# Mutating a minibinder against a HIT domain-containing protein

The target is a HIT domain-containing protein from the Patescibacteria group.

Target sequence: MITDVFCKIIKGELPADKVYEDDDYIVIKDIKPEAPVHLLIIPKKHFEALHDFKNSDAELLGKALLEKVAKKIGIHDKGYRLIINEGIHGGKLVPHLHIHLLGGKRLGAKLVK

Starting binder: NHHKLIFIHIHVVSLPEDPKKSAKTMEALLEMNKGIYEVLQKEDPEMAKFFKKFLDKQEKIVKKGDPKELLELFDEFGEEMEELREEEEAAEQ

This is the structural model for those sequences.
């Protein structure tokens, strides 16, 4: 199986600006931010897309997006956008599920200390 | 002195072209949003009421299996969330 850049970041083989990490998810800064806060939420279990999820996995992801990610990164009261793209991978994008979080206050240098 | 609503805008750019994968993705998105709704009920009951209306529409569309209608619903919800957020911000000025 071809390993991808997100797999390498999860294994620690490539560097990334990590904002949050637990046993199930890693959250990193997007290298080309489109908003003051632009993060990638990446499940550590390698799913290529949402259609690979069991319904219970999808429900848990939804809870985690708010309970763990949005609250931990401190954008709760600024509004944020979750961007999901499941059909744009026209043959060369990373085949590893990731969700974009765009929003308010920029998470600064204290997160990388 | 109003409590601030949790404004969440979920945008779905595209769905898979394969009909079986598209249907599974639509079901997964519905289940994901059920999970979001459960958290909203506890943390922001007022926003949960707005989100529930969206979730009910989403469930009906997923049962029909119409990907274009689902993408349109997400776009409408996003516009409604942005309008609501702008109204709340203006009222607080």
């Amino acid at each position: 199986m071809i390993t991808d850049v997100f797999c390498k970041i999860i294994k620690g083989e490539l560097p990334a600006d990590k904002v949050y990490e637990d046993d199930d998810y890693i959250v990193i800064k997007d290298i080309k931010p489109e908003a003051p806060v632009h993060l990638l939420i990446i499940p550590k279990k390698h799913f290529e897309a949402l259609h690979d999820f069991k319904n219970s996995d999808a429900e848990l992801l939804g809870k985690a997006l708010l309970e763990k990610v949005a609250k931990k990164i401190g954008i709760h009261d600024k509004g944020y956008r979750l961007i999901i793209n499941e059909g744009i991978h026209g043959g060369k994008l990373v085949p590893h599920l990731h969700i974009h979080l765009l929003g308010g206050k920029r998470l600064g240098a204290k997160l990388v200390k | 002195n109003h409590h601030k609503l949790i404004f969440i805008h979920i945008h779905v750019v595209s769905l898979p072209e394969d009909p079986k994968k598209s249907a599974k993705t639509m079901e997964a998105l519905l289940e994901m949003n059920k999970g979001i709704y459960e958290v909203l009920q506890k943390e922001d009951p007022e926003m949960a009421k707005f989100f529930k209306k969206f979730l009910d529409k989403q469930e009906k569309i997923v049962k029909k299996g119409d990907p274009k209608e689902l993408l349109e619903l997400f776009d409408e919800f996003g516009e409604e969330m942005e309008e609501l957020r702008e109204e709340e911000e203006a009222a607080e000025q």

All structures and binding changes here are computed predictions, with no measurement to confirm them.

## Histidine 9 to tyrosine, lysine 24 to leucine

Problem: The binder's strand residue His9 pairs with the target's backbone and hydrogen-bonds to its Arg81. Lys24, in the binder's first helix, touches target His51. What does replacing both do?

Solution: Computed binding holds level, and the start remains the running best. Tyr9 trades the Arg81 hydrogen bond for contacts along the target's Leu107–Ala109 loop, while Leu24 still meets His51.

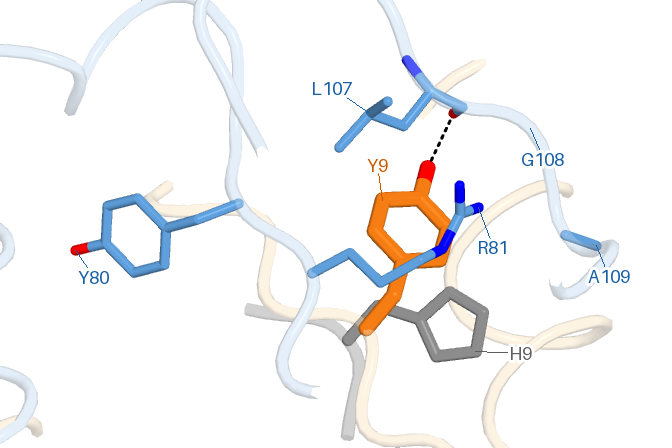
Histidine 9 to tyrosine, with the old side chain gray, the new one orange, and target residues including Arg81 and Leu107 blue. The close-ups each come from a single predicted structure, whose polar contacts are dashed; the discussion ignores those that don't recur across predictions.

## Glycine 35 to asparagine

Problem: Gly35, in the binder's first helix, grazes target Glu59, Gly62 and Lys63. Does adding a side chain matter?

Solution: Predicted binding hardly moves, so glycine stays. Asn35 rests against all three residues without evident benefit.

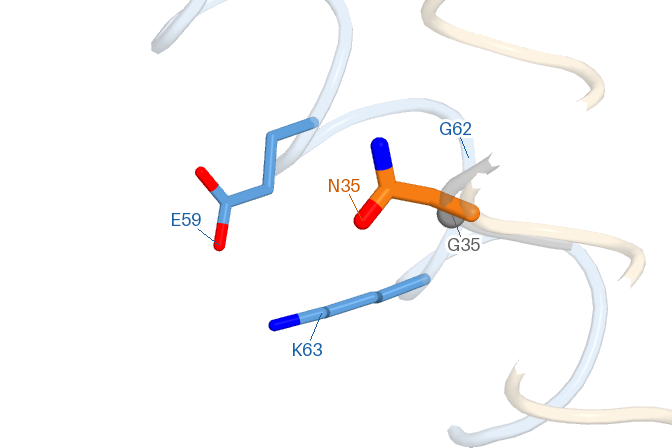
Glycine 35 to asparagine, beside target Glu59, Gly62 and Lys63.

## Proline 16 to alanine, glycine 35 to glutamine

Problem: The binder's loop residue Pro16 touches target Glu86, and its Gly35 skims the target helix. How does this mutant fare?

Solution: It is predicted to bind about as well and is set aside. Gln35 packs against that helix while Ala16 loses contact, so a gain and a loss may cancel.

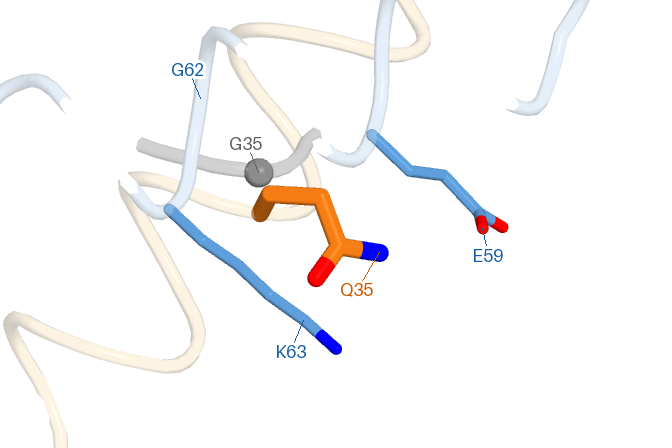
Glycine 35 to glutamine, beside target Glu59, Gly62 and Lys63.

## Lysine 4 to arginine

Problem: Lys4, in a binder loop, scarcely reaches target Asp77. What does arginine change?

Solution: Computed binding is much the same, and lysine stays. Arg4 keeps both the positive charge and the marginal contact.

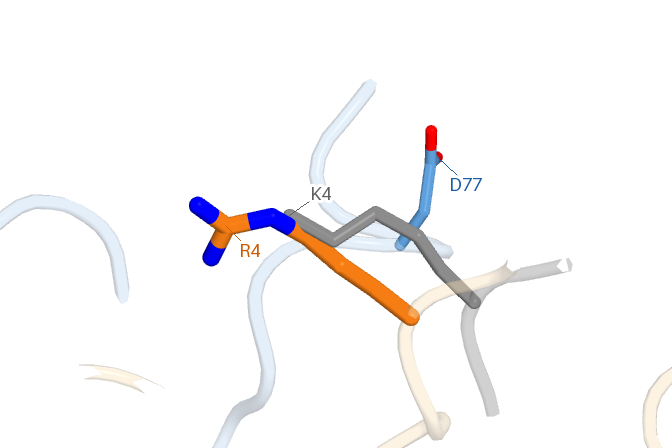
Lysine 4 to arginine, near target Asp77.

## Glutamate 31 to tyrosine

Problem: Glu31, in the binder's first helix, touches target Asn55 and lies near target Glu59. How does tyrosine compare?

Solution: Computed binding goes up, making this mutant the running best. Tyr31 retains the Asn55 contact, and binder Glu27 gains a hydrogen bond to that residue. Removing a negative charge near Glu59 probably relieves repulsion.

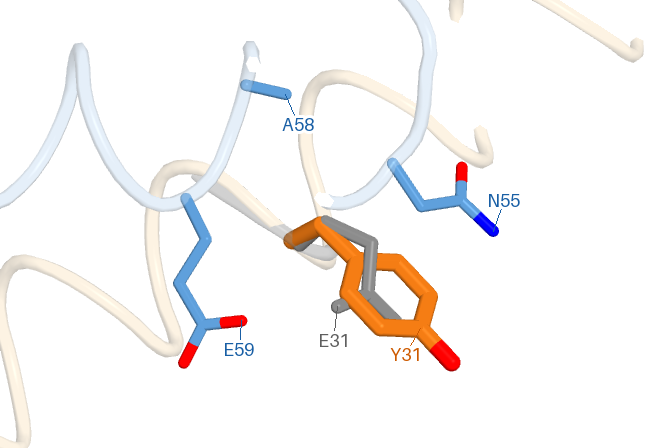
Glutamate 31 to tyrosine, with target Asn55, Ala58 and Glu59.

## Methionine 32 to lysine

Problem: On the same binder helix, Met32 nestles against target Leu61, Leu65 and Ile84. What happens with lysine?

Solution: The mutation is predicted to weaken binding greatly and is dropped. No reliable bound arrangement emerges, probably because burying a charge among hydrophobic side chains is costly.

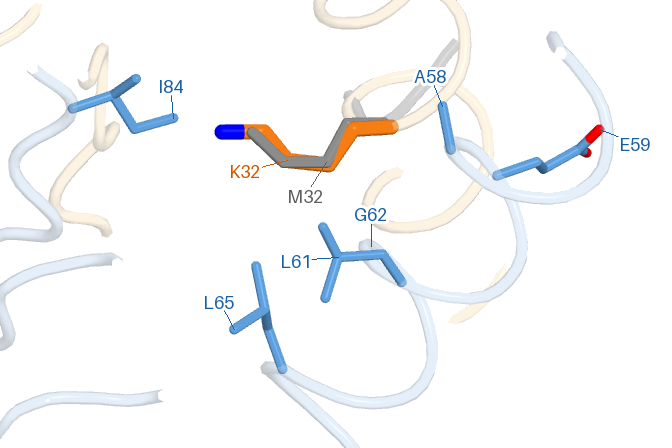
Methionine 32 to lysine, laid onto the earlier design's pose near target Leu61, Leu65 and Ile84.

## Methionine 32 to phenylalanine, glycine 78 to asparagine

Problem: Binder Met32 occupies that hydrophobic patch, while Gly78, in the binder's third helix, has no lasting target contact. What follows when both change?

Solution: The mutant is predicted to bind better, and both mutations join the running best. Phe32 keeps methionine's contacts and adds target Ala58, Gly62, Leu82 and Ile99; Asn78 only brushes target Ala109. Fuller packing by the ring is the likely reason, though neither mutation is tested alone.

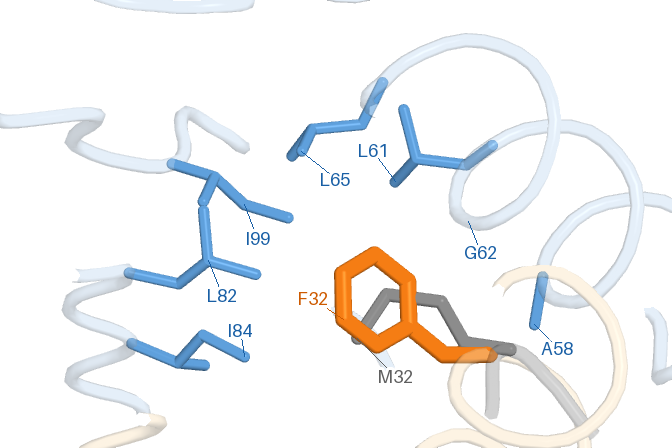
Methionine 32 to phenylalanine, among target Leu61, Leu65, Leu82, Ile84 and Ile99.

## Isoleucine 8 to alanine, valine 39 to leucine

Problem: The binder's strand residue Ile8 touches target Leu66, Tyr80 and Leu82. Its helical Val39 meets target Lys63, Leu66 and Glu67. What comes of shrinking one and enlarging the other?

Solution: Computed binding goes down sharply, so neither is kept. Ala8 reaches only Tyr80, and Leu39 loses Lys63. Thinner hydrophobic packing at position 8 is a plausible cause, but leucine may contribute.

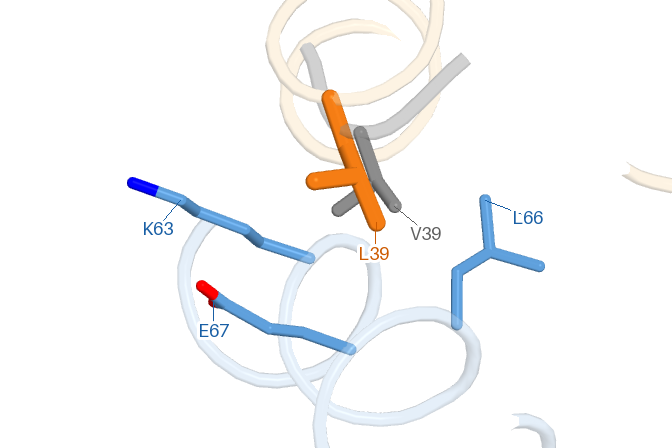
Valine 39 to leucine, with target Lys63, Leu66 and Glu67.

## Valine 12 to leucine, asparagine 78 to phenylalanine

Problem: The binder's strand residue Val12 grazes target Ile84, as its Asn78 does target Ala109. How do larger, hydrophobic replacements fare?

Solution: The pair is predicted to weaken binding and is discarded. Leu12 gains no contact. Phe78 leans on target Arg81, perhaps displacing binder His11, which loses its hydrogen bond there.

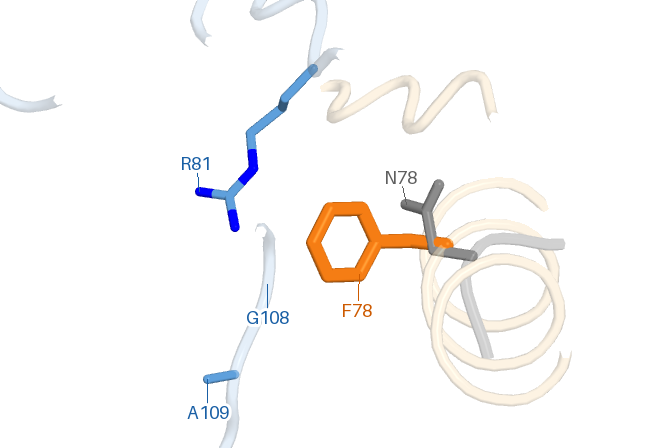
Asparagine 78 to phenylalanine, with target Arg81, Gly108 and Ala109.

## Histidine 11 to asparagine, alanine 28 to tyrosine

Problem: His11, on the binder's strand, contacts target Arg81, Lys110 and Leu111. Ala28, in the binder's first helix, touches target Leu50. What is the combined effect?

Solution: This mutant is predicted to bind far worse and is dropped. Asn11 preserves strand pairing but loses Lys110. Tyr28 reaches target Phe53, Ala58 and Leu97, while binder Lys21 and Leu29 lose contacts, suggesting that its bulk shifts the helix.

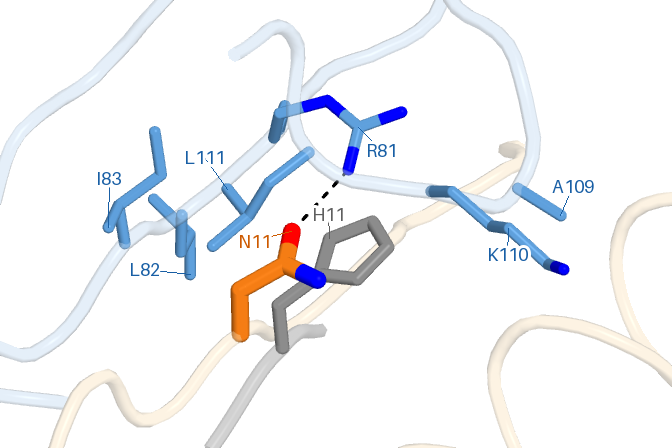
Histidine 11 to asparagine, near target Arg81, Ile83, Lys110 and Leu111.

## Leucine 29 to aspartate, phenylalanine 32 to methionine

Problem: Binder Leu29 touches target Leu50 and Ile84, a helical turn from where binder Phe32 fills the hydrophobic patch. What does replacing both do?

Solution: Computed binding goes down, and the running best stands. Asp29 scarcely reaches Leu50, and Met32 covers less of the patch. Lost packing and a charge in nonpolar surroundings may both count.

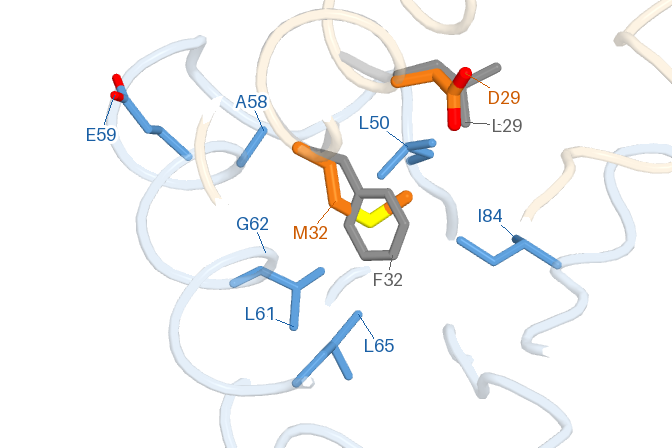
Leucine 29 to aspartate and phenylalanine 32 to methionine, near target Leu50, Leu65 and Ile84.

## Histidine 11 to threonine, phenylalanine 32 to glutamine

Problem: Binder His11 lies against target Arg81, Lys110 and Leu111, and binder Phe32 against the hydrophobic patch. How do smaller, polar residues compare?

Solution: They are predicted to weaken binding, so neither stays. Thr11 holds Arg81 but loses the other two, and Gln32 touches only target Leu65. An amide probably suits this oily surface poorly.

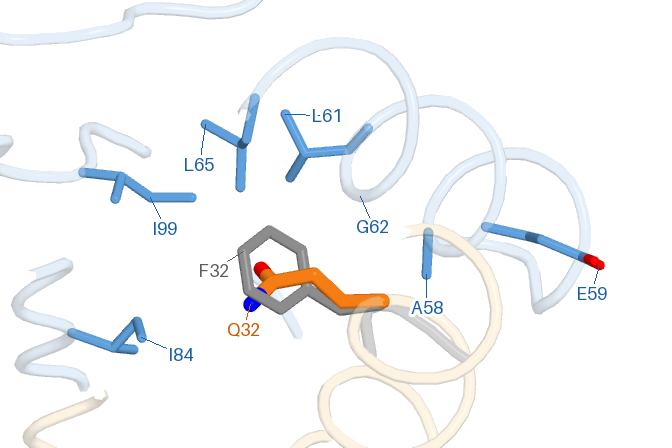
Phenylalanine 32 to glutamine, near target Leu61, Leu65 and Ile84.

## Lysine 24 to glutamine, tyrosine 31 to glutamate

Problem: Binder Lys24 touches target His51, and binder Tyr31 touches target Asn55. What happens as their helix becomes more negative?

Solution: The mutant is predicted to bind worse and is set aside. Both contacts persist, but Glu31 again sits near target Glu59, probably restoring the repulsion.

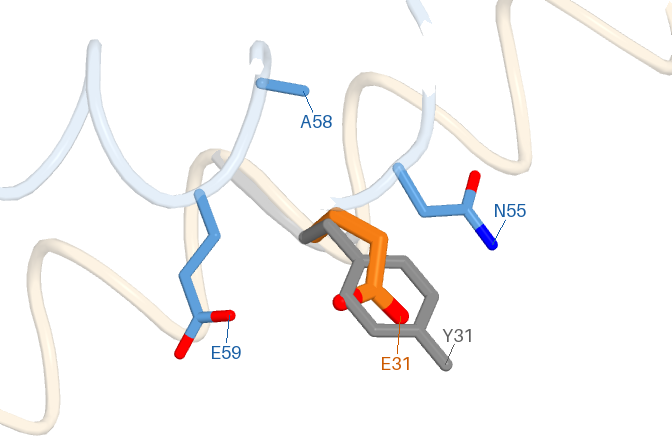
Tyrosine 31 to glutamate, with target Asn55, Ala58 and Glu59.

## Glycine 35 to alanine, arginine 85 to proline

Problem: Binder Gly35 skims the target helix. Arg85, in the binder's third helix, touches target Arg106 and hydrogen-bonds to the backbone of target Lys78. How does this pair fare?

Solution: Computed binding goes down steeply, and both are rejected. Ala35 meets target Glu59 and Gly62, while Pro85 loses hold of the target. Proline probably disrupts its helix, though alanine's share is unknown.

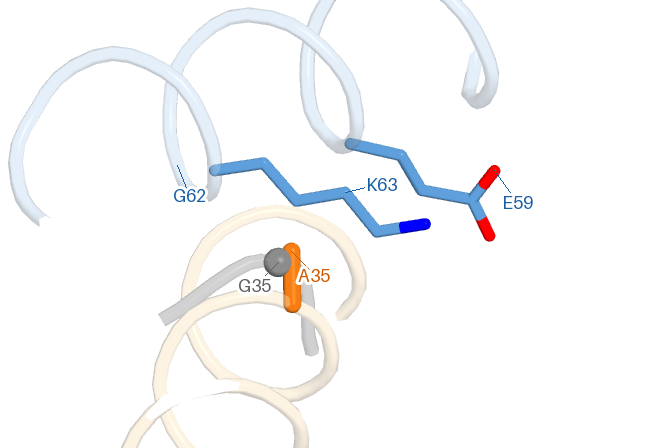
Glycine 35 to alanine, beside target Glu59, Gly62 and Lys63.

## Histidine 11 to glutamate, phenylalanine 32 to methionine

Problem: Binder His11 touches the target's positive Arg81 and Lys110, while binder Phe32 spans the hydrophobic patch. What do these replacements yield?

Solution: Predicted binding is about even, leaving the running best unchanged. Glu11 forms a salt bridge with Arg81 and hydrogen-bonds to the backbone of target Leu111 and Val112, possibly offsetting the sparser packing of Met32.

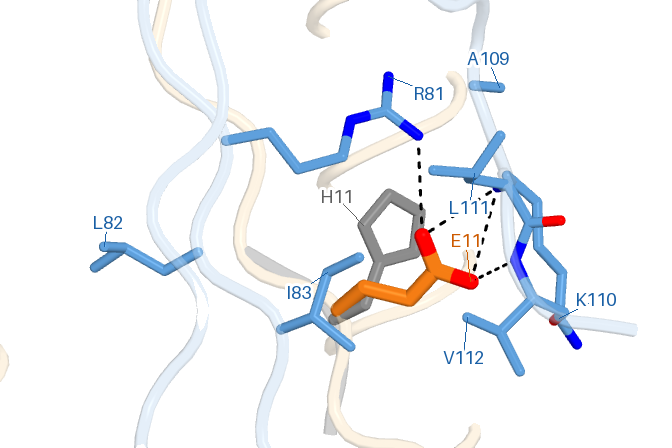
Histidine 11 to glutamate, near target Arg81, Lys110, Leu111 and Val112.

## Lysine 24 to glutamine, isoleucine 36 to tyrosine

Problem: In the binder's first helix, Lys24 meets target His51, and Ile36 meets target Gly62 and Leu66. Does changing them matter?

Solution: Computed binding barely shifts, and neither is adopted. Gln24 retains His51. Tyr36 adds a hydrogen bond to target Tyr80, but binder Ile6, Ile8 and Phe32 lose contacts, perhaps cancelling the gain.

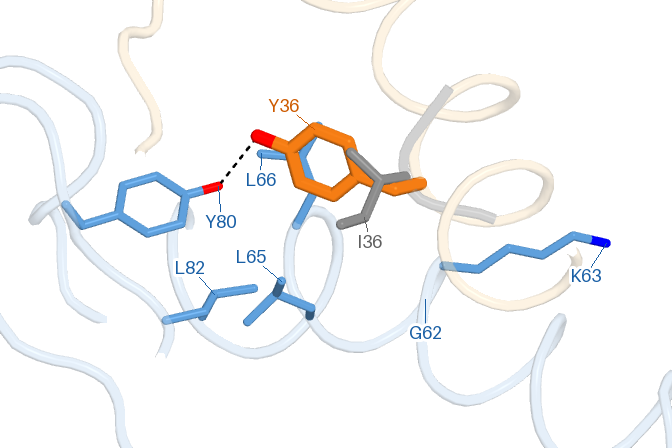
Isoleucine 36 to tyrosine, near target Leu65, Leu66 and Tyr80.

## Lysine 34 to histidine, valine 39 to glutamate

Problem: On the same binder helix, Lys34 brushes target Glu59, and Val39 touches target Lys63, Leu66 and Glu67. What is the outcome?

Solution: The mutant is predicted to bind similarly and is not kept. His34 stays peripheral, while Glu39 loses Lys63 and lies near the like-charged Glu67. The contacts do not explain this tolerance.

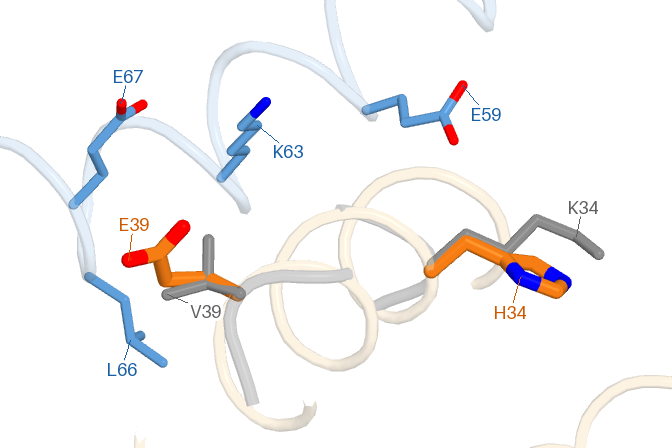
Lysine 34 to histidine and valine 39 to glutamate, near target Glu59, Leu66 and Glu67.

## Histidine 9 to tyrosine, tyrosine 31 to phenylalanine

Problem: Binder His9 now contacts target Gly108 and Ala109, and binder Tyr31 rests on target Asn55. What does exchanging these rings do?

Solution: Computed binding stays level, so neither carries forward. Tyr9 adds target Leu107 but loses histidine's hydrogen bond to Gly108. Phe31 keeps Asn55, suggesting that the hydroxyl there is dispensable.

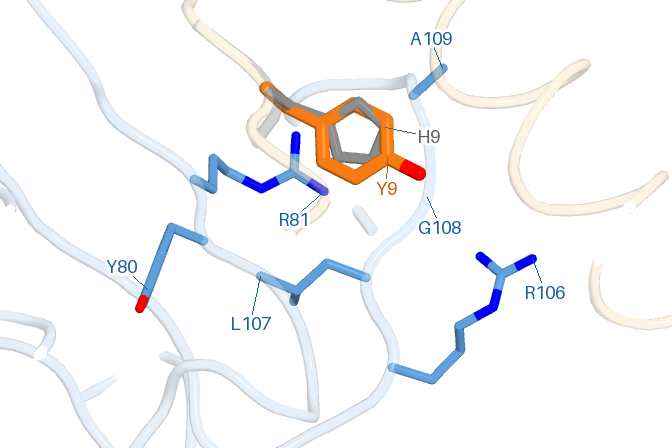
Histidine 9 to tyrosine, near target Leu107, Gly108 and Ala109.

## Histidine 9 to tyrosine, threonine 25 to serine

Problem: Binder His9 meets target Gly108 and Ala109, while Thr25, in the binder's first helix, touches target Glu86. How does this combination fare?

Solution: It is predicted to strengthen binding and becomes the running best. Tyr9 adds packing against target Arg81 and Leu107, hydrogen-bonding to the latter's backbone. Ser25 hydrogen-bonds to target His51 and Glu86. Earlier Tyr9 mutants only tie, so serine may make the difference, but no mutant isolates it.

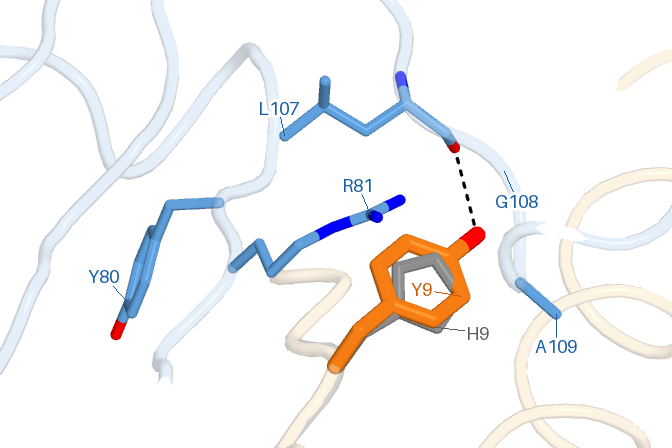
Histidine 9 to tyrosine, near target Arg81, Leu107 and Ala109.

## What the predictions favor

The overall best design is this last mutant: NHHKLIFIYIHVVSLPEDPKKSAKSMEALLYFNKGIYEVLQKEDPEMAKFFKKFLDKQEKIVKKGDPKELLELFDEFNEEMEELREEEEAAEQ

It carries Tyr9, Ser25, Tyr31, Phe32 and Asn78, and is predicted to bind far better than the start.

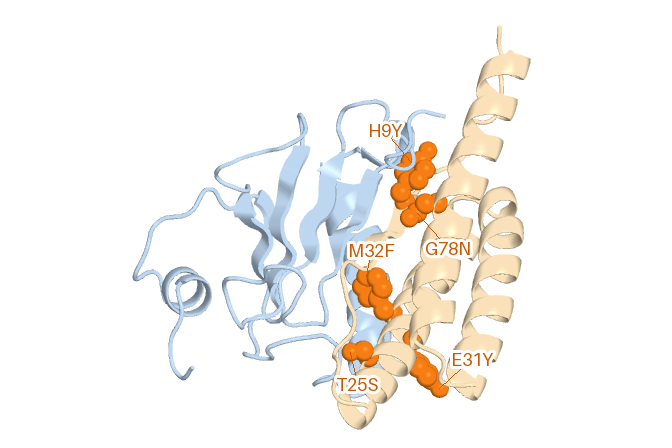
The final complex, with the target pale blue, the binder pale orange and side chains that differ from the start as orange spheres.

The predictions favor a binder whose residues 7, 9, 11 and 13 pair backbone to backbone with the target's Tyr80–Ile84 strand. Alongside, they favor hydrophobic binder residues: Phe32 in the patch around target Leu65 and Ile84, supported by Ile8 and Leu29. Binder position 31 prefers an uncharged ring near target Glu59. Hydrogen-bonding side chains appear to suit binder positions 9, 11 and 25, while extra contacts at 35 and 36 bring no evident gain.

The clearest things to avoid in the binder are lysine at 32 and glutamate at 31. Less certainly, since they come from paired mutations, the predictions also disfavor alanine at 8, bulky rings at 28 or 78, aspartate at 29, glutamine at 32 and proline at 85.